Editing an antibody Fv against a thioesterase

The target is a thioesterase from Alphaproteobacteria: MYPVVRMLKEMVKNRNADPLPLTGTHVSQHICWPWDIDIWMELNNGRTLTLLDLGRIPLAMRIGLIKVMRRERWSMTMAGVTVRYRRRIRTFERFEIHSRAICWDDKFIYLEQSSWKRDGECANHALYRAALTDRNGIVPPARIAEAMGVEATSPEIPEFAKAWIAAEALRPWPPMQD

The starting Fv, numbered sequentially along each chain, is: VH: QVQLVQSGAEVKKPGASVKVSCKASGYTFDDDSNHWVRQAPGQGLEYMGWISLFDGITNYAQKFQGRVTMTRDTSISTVYMEVRRLRSDDTAVYYCATTEDGALVWGQGTLVTVSS VL: DIVMTQSPSSLSASVGDRVTITCRASQNVNDDLHWYQHEPGKAPKLLIYAADNLAGGVTSRFSGSGSGTDFTLTISTLQPEDFATYYCLQMYGWIATFGGGTKVDIK

Folding the sequences together gives this model.
């Protein structure tokens, strides 16, 4: 079940939060409820991705992206994700989600999220590929940067993101045609 | 550091109700759980139930279903636990708790004595 | 509710002895099993969390092991201050449950 009530609470908490620079990190506080564990145990990795949304939307608000998207009538599509799972988050355990945009190419914005337990251990790390779209298709990140009033040139793409981008370029579409 | 401070000892008659408060400090109240445990004299620890501080949803152990009510007041960072229709065997020390690393971390306890 | 069966219910031991206390869960609780020390007149004290992790400020004489349904608390060298009652607690389910407790008497 998508956590609509939890998402609304995050949006309200951050309505007046201090703005972040474009590549700033948003940190949000969460607890693992019994129903979150049931989903994780049933191999529903979608629950982890759903909970990461709780950090990603407020990040977009605080960097000023949501305001620009409303003005320009742009929609956001998550076009891909890769996740590393290292530690379980147990029932009633509090944890933080750290969220930030890292770079972009000519079509996509890349952002990363990680979940951190109170003892300092990192439980997971996700790298996301996102696109903004309008009626004409994908909005190039250079146009997004211009609309936000920031430099169109991407920060240097980290080596791990370059490797992922390269691997995705090799994956065929449509798949499984051999 | 999270600190939980409970209300003082209570003496009640059978059939009455008791409401114990648990005030939290040292953390953000609204994304946490609050748990209640009791120990009657000469007995082991007994888990009673929990309340979500996020949305106020409660879950009670079967033994306490129907007699125990937990509520929260987020404006003062306080949880209340009420036991109704008290009996002499409800005499116990009642603890509230939060979690750290998924395990309970306790308040100081509140003695509730039920006697005629 | 998940039933926790703790044994023994009591024991007597001398200073310096190795003491072993067990808990068995009625169903799989993964590693979500915690050990507490309880002295009369005080709140319970966390010793071990998540089966085998020593809580902050707790002496390394205490250790935990196990997963799934069978768990053990060990006191390697019993000291006079270890006179207390010990409880296991599962926090895996929607409703947590304690074991029945083990009273350790120092001879």
């Amino acid at each position: 079940m998508y956590p609509v009530v939890r998402m609304l609470k995050e949006m309200v908490k951050n309505r007046n939060a201090d703005p972040l620079p474009l590549t700033g990190t948003h940190v949000s506080q969460h607890i693992c409820w019994p129903w979150d564990i049931d989903i994780w145990m049933e191999l529903n990795n979608g629950r982890t991705l759903t909970l990461l949304d709780l950090g990603r939307i407020p990040l977009a608000m605080r960097i000023g992206l949501i305001k620009v998207m409303r003005r320009e009538r742009w929609s956001m599509t998550m076009a891909g994700v890769t996740v590393r799972y290292r530690r379980r988050i147990r029932t009633f355990e509090r944890f933080e989600i750290h969220s930030r945009a890292i770079c972009w190419d000519d079509k996509f914005i890349y952002l990363e999220q990680s979940s951190w337990k109170r003892d300092g251990e990192c439980a997971n790390h996700a790298l996301y590929r996102a696109a903004l779209t309008d009626r004409n298709g994908i909005v190039p990140p250079a146009r997004i940067a211009e609309a936000m009033g920031v430099e169109a040139t991407s920060p240097e793409i980290p080596e791990f993101a370059k490797a992922w981008i390269a691997a995705e370029a090799l994956r065929p579409w449509p798949p499984m045609q051999d | 550091q999270v600190q939980l401070v409970q209300s003082g000892a209570e003496v009640k008659k059978p059939g009455a109700s008791v409401k114990v408060s648990c005030k939290a400090s040292g953390y953000t109240f609204d994304d946490d759980s609050n748990h209640w445990v009791r120990q009657a004299p000469g007995q082991g620890l007994e888990y009673m139930g929990w309340i979500s501080l996020f949305d106020g949803i409660t879950n009670y152990a079967q033994k306490f279903q129907g007699r125990v009510t937990m509520t929260r007041d987020t404006s003062i960072s306080t949880v209340y636990m009420e036991v109704r229709r008290l009996r002499s065997d409800d005499t116990a020390v009642y603890y509230c708790a939060t979690t750290e690393d998924g395990a309970l971390v306790w308040g100081q306890g509140t003695l509730v004595t039920v006697s005629s | 509710d998940i039933v926790m069966t703790q044994s023994p219910s009591s024991l007597s031991a001398s200073v310096g002895d190795r003491v072993t206390i067990t808990c068995r869960a009625s169903q799989n609780v993964n590693d979500d099993l915690h050990w507490y020390q309880h002295e009369p007149g005080k709140a319970p004290k966390l010793l071990i969390y998540a089966a085998d992790n020593l809580a902050g400020g707790v002496t390394s004489r205490f250790s935990g092991s196990g997963s799934g349904t069978d768990f053990t608390l060990t006191i390697s060298t019993l000291q006079p201050e270890d006179f207390a009652t010990y409880y296991c607690l599962q926090m895996y389910g929607w409703i947590a449950t304690f074991g029945g407790g083990t009273k350790v008497d120092i001879k």

Every structure and every verdict on binding here comes from a computed prediction, not a measurement.

The first design carries heavy-chain T98R. Thr98, in CDR-H3, only grazes target Arg94. Predicted binding moves sharply downward. The model finds no reliable placement for the antibody, perhaps because a long, positive side chain crowds and repels the target arginine. The starting design is kept.

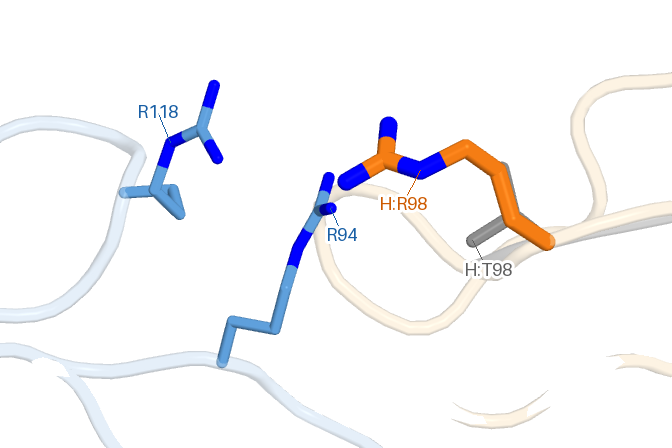
Heavy-chain T98R laid onto the earlier design's pose near target Arg94 and Arg118, with the old side chain gray, the new one orange and target residues blue. The close-ups each come from a single predicted structure, whose polar contacts are dashed; the text goes by what most predictions agree on, which may be fewer bonds.

Light-chain D32T replaces a CDR-L1 aspartate that rests against target Arg90. The prediction flags a loss of affinity. Thr32 hardly reaches the arginine, and heavy-chain Asp101 loses its backbone hydrogen bond to it. Light-chain Asp31 gains a salt bridge to target Arg90, but this apparently cannot replace an acid lying directly against it. The edit is dropped.

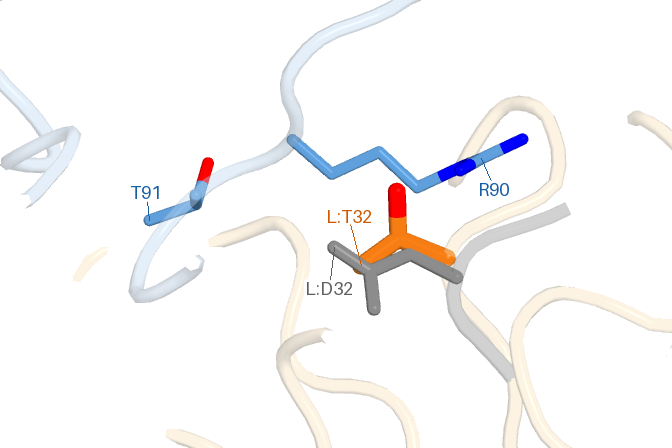
Light-chain D32T with target Arg90 and Thr91.

The next design combines heavy-chain D31E+D101W with light-chain N30H+Y92G. Heavy-chain Asp31 pairs with target Lys13 near Glu10, while heavy-chain Asp101 makes a backbone hydrogen bond to target Arg90 but sits near the like charges of Glu93 and Asp119. Light-chain Asn30 touches target Arg88, and light-chain Tyr92 touches target Met41 and has a backbone hydrogen bond to Thr91. With these edits, affinity is expected to increase.

Heavy-chain Glu31 keeps the same charged neighbors and also reaches target Gln29, and heavy-chain Trp101 lies against target Arg118 and Asp119. Light-chain His30 contacts target Trp40 and Met41 and hydrogen-bonds to the Trp40 backbone, while light-chain Gly92 preserves the bond to target Thr91. Less charge repulsion and more contact with these loops could explain the gain, though no single edit can be credited. All four are carried forward.

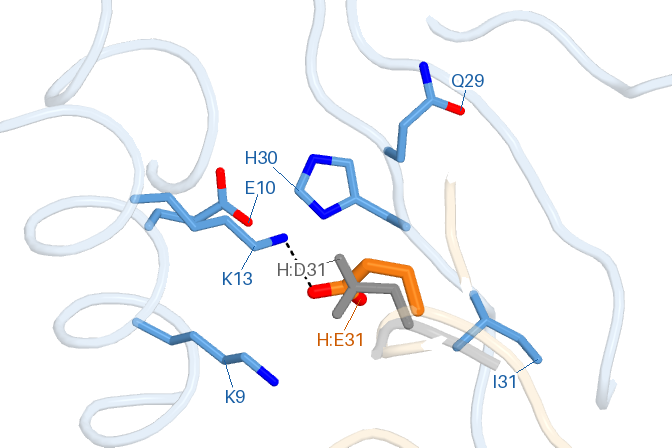
Heavy-chain D31E with target Lys9, Glu10, Lys13 and Gln29.

Light-chain V29I enlarges a CDR-L1 valine that just brushes target Met41. The modelled interface is plausibly more stable. Ile29 touches the methionine just as lightly, and light-chain His30 loses its packing against target Trp40, so the contacts do not explain the gain. The edit joins the best design so far.

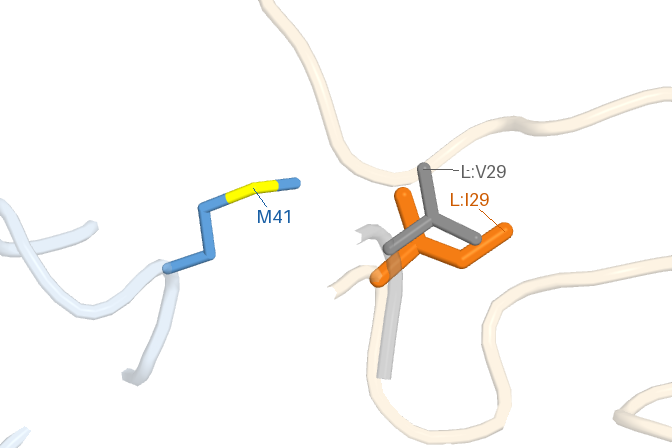
Light-chain V29I with target Met41.

Heavy-chain Y27K changes a CDR-H1 tyrosine in marginal contact with target Arg94. The predicted consequence is that binding holds about level. Lys27 has no lasting contact with the target, which suggests that this position lies too far out to matter much. Tyr27 is retained.

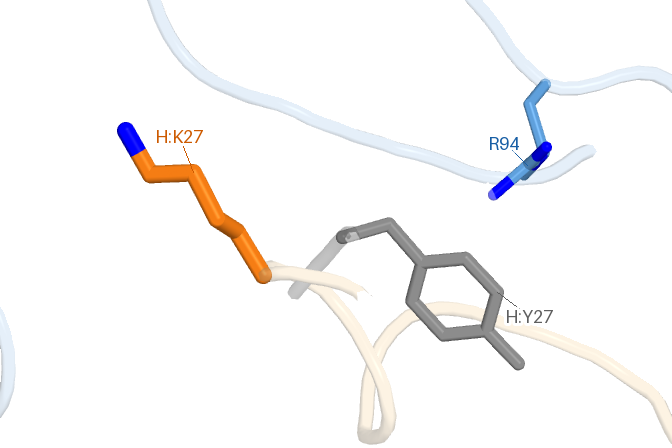
Heavy-chain Y27K with target Arg94.

Light-chain G92L adds a side chain to the CDR-L3 glycine whose backbone bonds to target Thr91. The direction of predicted binding is downward. Leu92 keeps that bond and meets target Met41, but light-chain Ile2 loses contact with the same methionine, and heavy-chain Ile57 with target Trp35. Bulk here seems to displace packing that is already useful, and Gly92 stays.

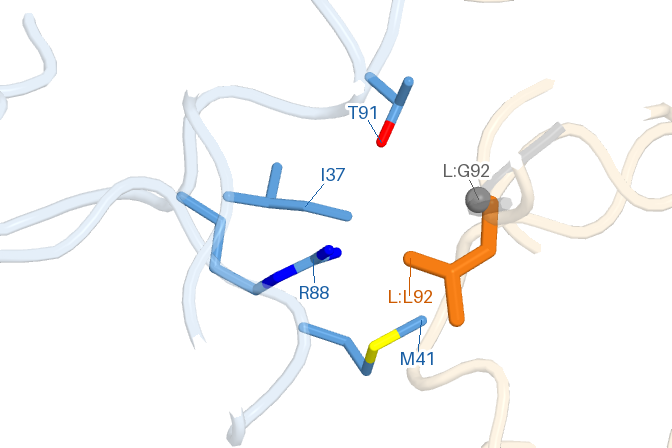
Light-chain G92L with target Ile37, Met41, Arg88 and Thr91.

Heavy-chain Y27N+G102K comes together with light-chain D31P+D32E. Heavy-chain Tyr27 skims target Arg94, and heavy-chain Gly102 skims target Thr91 and Glu93. In the best design so far, both light-chain aspartates form salt bridges with target Arg88 and Arg90. The model flags a large loss of affinity. It yields no dependable complex, so the new contacts are unknown. Removing an acid and adding a lysine near the arginine-bearing loop may spoil the charge match, and proline may distort CDR-L1. None of the edits is kept.

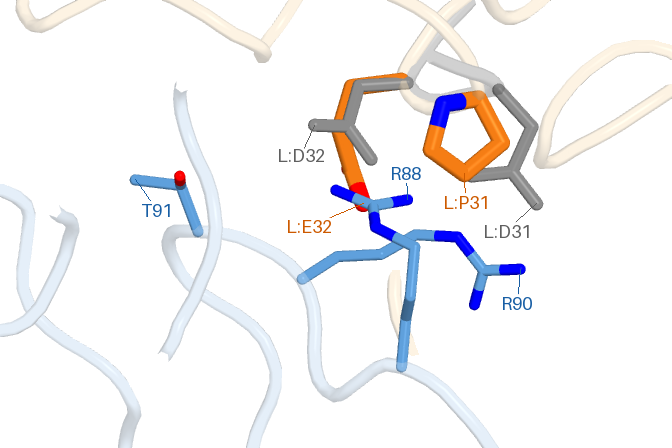
Light-chain D31P+D32E laid onto the earlier design's pose, with target Arg88, Arg90 and Thr91.

Another design joins heavy-chain Y27W+D32S to light-chain I29L+Y49L. Heavy-chain Asp32 lies against target Arg94 in a salt bridge. Heavy-chain Tyr27 and light-chain Ile29 and Tyr49 make only glancing contact with target Arg94, Met41 and Asp119, respectively. Given these changes, affinity is expected to fall steeply.

None of the new side chains makes a firm contact, and heavy-chain Ser32 cannot supply the salt bridge. In the heavy chain, Thr99 also loses its bond to target Arg94 and Glu100 its bridge to target Arg118, although Glu31 and Trp101 pick up contacts with target Arg94. A weakened polar network around these arginines is a likely cause. The design is set aside.

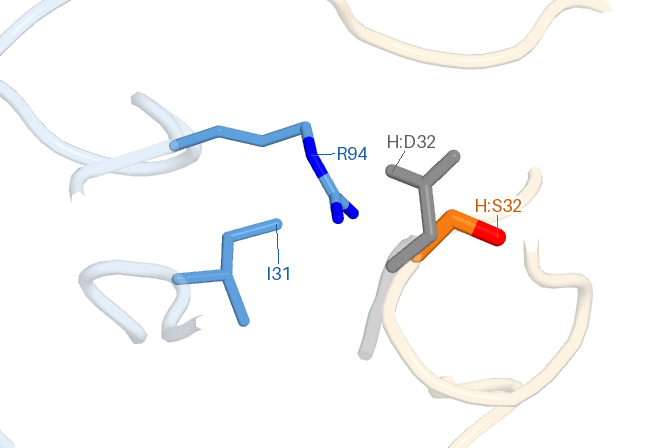
Heavy-chain D32S with target Ile31 and Arg94.

Next comes heavy-chain W50S+L53I with light-chain H30M+A50Y. Heavy-chain Trp50 in CDR-H2 spans target Trp33, Pro34, Trp35 and Phe92, whereas heavy-chain Leu53 only grazes target Trp33. Light-chain His30 bonds to the backbone of target Trp40 and touches Met41, Glu42 and Arg88, and light-chain Ala50 sits against target Arg90. The interface is predicted to be far less stable. No trustworthy binding arrangement emerges. Serine probably leaves the aromatic patch uncovered, methionine lacks histidine's hydrogen-bonding ring, and tyrosine may crowd the arginine, but these effects cannot be separated. All four edits are discarded.

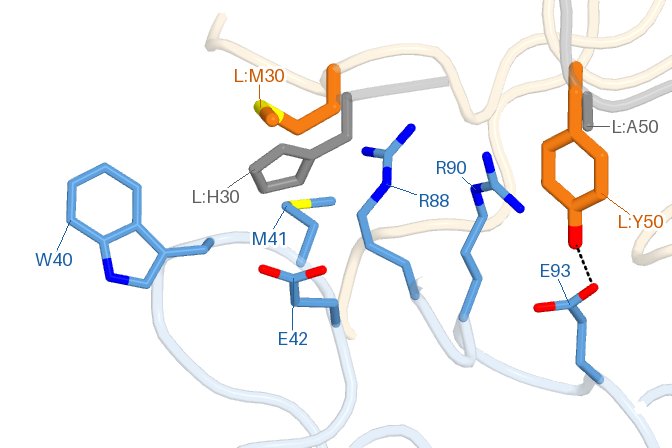
Light-chain H30M+A50Y with target Trp40, Met41, Glu42, Arg88 and Arg90.

Heavy-chain Y27F removes the hydroxyl from the tyrosine at the edge of target Arg94. In the model, binding is about unchanged. Phe27, like the lysine before it, makes no persistent target contact, and heavy-chain Ile57 slips off target Trp35 at no evident cost. The position again looks peripheral, and the tyrosine remains.

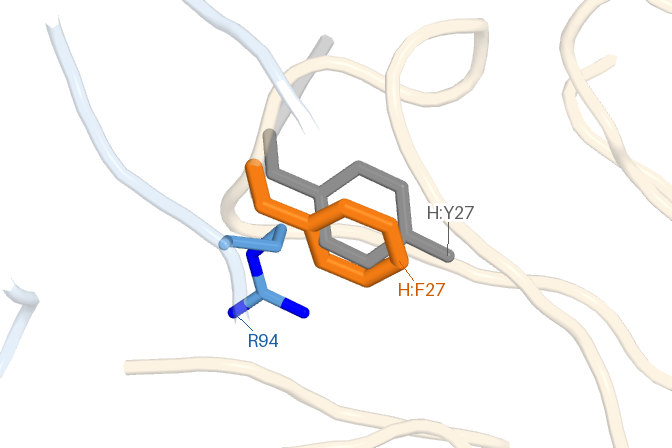
Heavy-chain Y27F with target Arg94.

Heavy-chain W101Q+G102T is paired with light-chain D31Y+D32E. In CDR-H3, Trp101 rests on target Arg118 and Asp119, and Gly102 lies just within reach of target Thr91 and Glu93. The two light-chain aspartates hold target Arg88 and Arg90. Predicted binding moves far downward. The antibody cannot be placed with confidence. This design shares with an earlier one the replacement of both aspartates and the glycine, so a poorer charge match or crowding may be a common cause, here compounded by the loss of an aromatic ring. The best design so far stands.

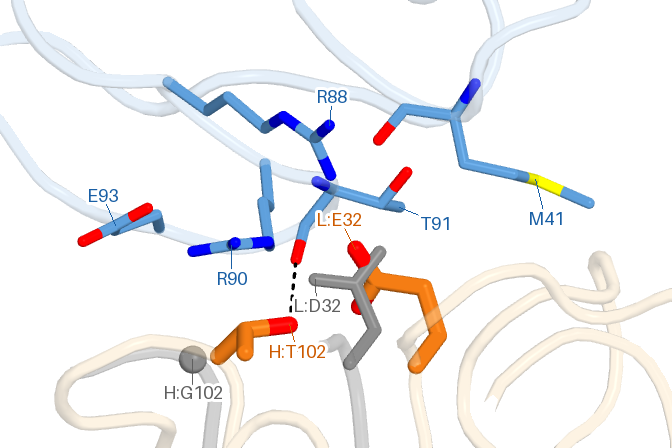
Light-chain D32E and heavy-chain G102T with target Arg88, Arg90, Thr91 and Glu93.

Heavy-chain D32Q+L53R is tried with light-chain D32L+Y49I. Heavy-chain Asp32 pairs with target Arg94, and light-chain Asp32 with target Arg88 and Arg90. Heavy-chain Leu53 and the light-chain framework residue Tyr49 lightly touch target Trp33 and Asp119, respectively. The prediction points to a large affinity loss. There is no reliable structure to inspect, but removing two acids and adding a positive charge probably suits this arginine-rich surface poorly. The edits are not adopted.

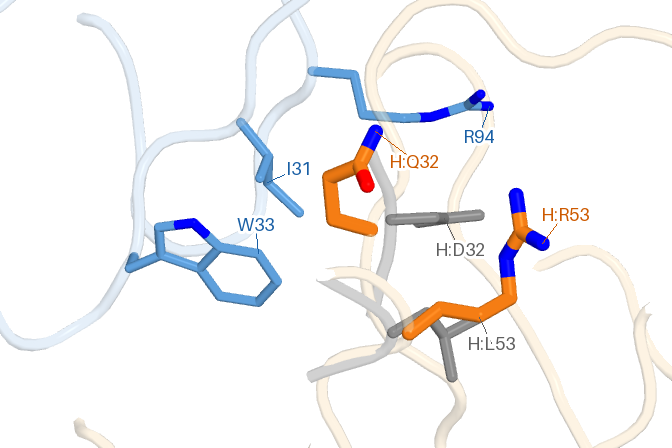
Heavy-chain D32Q+L53R laid onto the earlier design's pose, with target Ile31, Trp33 and Arg94.

The following design has heavy-chain Y27L+D32T+T99I and light-chain A50E. All three heavy-chain residues meet target Arg94: Tyr27 faintly, Asp32 through a salt bridge and Thr99 through a backbone hydrogen bond. Thr99 also lies against target Phe92 and bonds to its backbone, while light-chain Ala50 touches target Arg90. After these edits, affinity is expected to decrease.

Heavy-chain Leu27 has no stable contact, Thr32 lacks the salt bridge, and Ile99 still touches target Phe92 but loses both hydrogen bonds. Light-chain Glu50 gains a bridge to target Arg90 at the price of approaching the like charge of Glu93. The lost polar contacts seem to outweigh the gains, and the design is dropped.

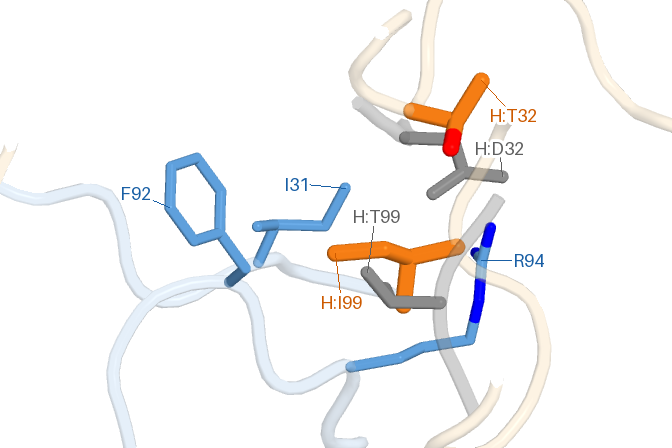
Heavy-chain D32T+T99I with target Ile31, Phe92 and Arg94.

Heavy-chain W101Y exchanges the ring that covers target Arg118 and Asp119. The modelled interface is plausibly as stable as before. Tyr101 covers the same two residues, suggesting that either aromatic side chain offers enough surface. Trp101 is kept.

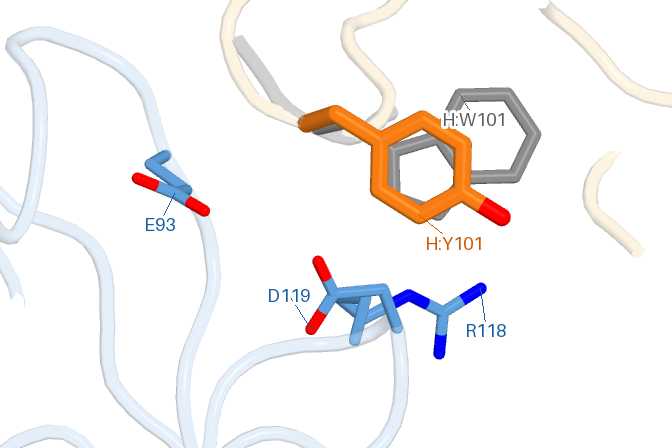
Heavy-chain W101Y with target Glu93, Arg118 and Asp119.

Heavy-chain S33A+F54Q+W101D is combined with light-chain G92Y. In the heavy chain, Ser33 contacts target Trp33 and Phe92, Phe54 lies along the target helix at Val5, Arg6 and Lys9, and Trp101 covers target Arg118 and Asp119. Light-chain Gly92 bonds to target Thr91. The computed consequence is that binding worsens.

Heavy-chain Ala33 preserves the serine's contacts, while Gln54 gives up target Val5 and Arg6 for hydrogen bonds to target Lys9 and Trp33. Heavy-chain Asp101 regains its bond to target Arg90 but again faces Glu93 and Asp119. Light-chain Tyr92 reaches target Ile37, and light-chain His30 loses its bond to target Trp40. Reduced helix packing and renewed repulsion may both contribute. Nothing is carried forward.

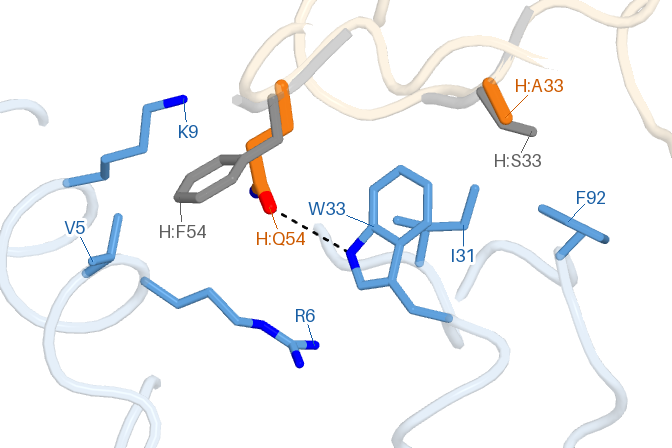
Heavy-chain S33A+F54Q with target Val5, Arg6, Lys9, Trp33 and Phe92.

Heavy-chain E100D+W101D accompanies light-chain H30S+G92Y. Heavy-chain Glu100 bridges target Arg94 and Arg118, and heavy-chain Trp101 rests on target Arg118 and Asp119. Light-chain His30 engages the target loop from Trp40 to Glu42 as well as Arg88, and light-chain Gly92 bonds to target Thr91. Predicted binding turns steeply downward.

The shorter heavy-chain Asp100 reaches only target Arg118, and heavy-chain Asp101 again sits beside two target acids. Light-chain Ser30 keeps just a faint contact with target Arg88, and light-chain Tyr92 takes over target Met41 from light-chain Ile2, as leucine did. Losses on both chains probably add up, and the design is rejected.

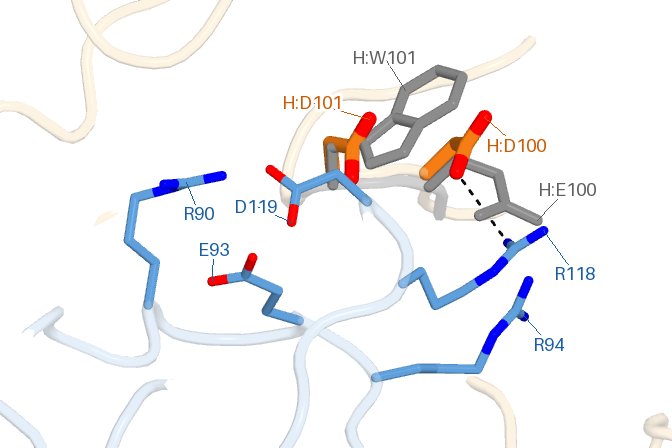
Heavy-chain E100D+W101D with target Arg90, Glu93, Arg94, Arg118 and Asp119.

Heavy-chain L53T puts a smaller, polar residue in place of the CDR-H2 leucine that brushes target Trp33. The prediction flags a gain in affinity. Thr53 has no consistent target contact of its own. Elsewhere in the heavy chain, Asp30 gains a backbone hydrogen bond to target Lys9, Glu31 shifts its salt bridge from target Lys13 to Lys9, and Thr98 bonds to target Arg94 as Glu100 lets go of it. The benefit is presumably indirect, perhaps from a resettling of nearby loops. The edit is kept.

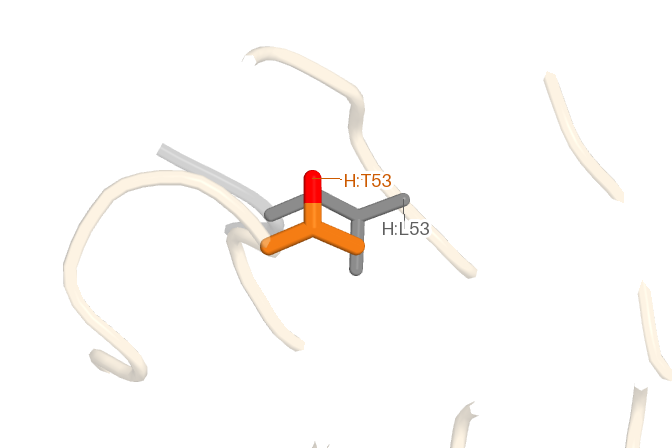
Heavy-chain L53T, with no target residue close enough to be drawn.

The best design overall carries heavy-chain D31E+L53T+D101W and light-chain V29I+N30H+Y92G. Its interface is modelled with confidence, and it is predicted to bind far better than the starting design.

Its sequence is: VH: QVQLVQSGAEVKKPGASVKVSCKASGYTFDEDSNHWVRQAPGQGLEYMGWISTFDGITNYAQKFQGRVTMTRDTSISTVYMEVRRLRSDDTAVYYCATTEWGALVWGQGTLVTVSS VL: DIVMTQSPSSLSASVGDRVTITCRASQNIHDDLHWYQHEPGKAPKLLIYAADNLAGGVTSRFSGSGSGTDFTLTISTLQPEDFATYYCLQMGGWIATFGGGTKVDIK

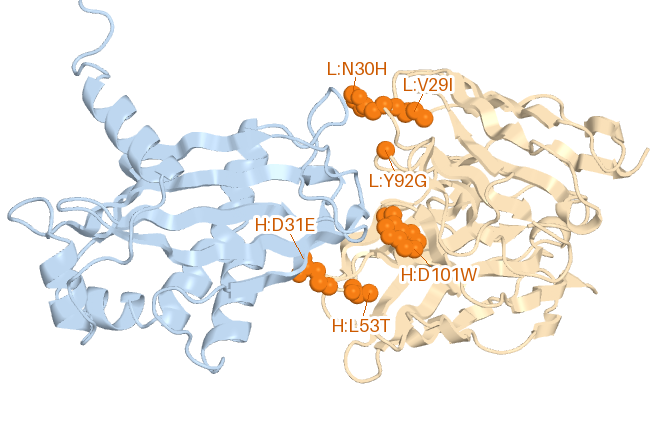
The whole final complex, with the target pale blue, the binder pale orange and the side chains that differ from the start as orange spheres.

Against this target, the predictions favor acids that face its basic residues: light-chain Asp31 and Asp32 for target Arg88 and Arg90, heavy-chain Asp32 and Glu100 for target Arg94 and Arg118, and heavy-chain Asp30 and Glu31 for target Lys9. Of these, only light-chain Asp32 is tested alone. The favored designs also keep heavy-chain Trp50 and light-chain Trp94 on the hydrophobic patch around target Pro34 and Trp35, heavy-chain Phe54 on the helix, and the small hydrogen-bonding heavy-chain Thr98 and Thr99 along the target strand from Phe92 to Arg94.

Around target Met41, the predictions prefer light-chain Ile29, a hydrogen-bonding His30 and a compact Gly92. In the heavy chain they accept tryptophan or tyrosine at 101, prefer threonine to leucine at 53, and tolerate lysine or phenylalanine at 27. They disfavor arginine at heavy-chain 98 and bulk at light-chain 92. On the less direct evidence of combined edits, they also disfavor stripping away the paired acids or the aromatic contacts, and placing an acid at heavy-chain 101, where the target presents acids of its own.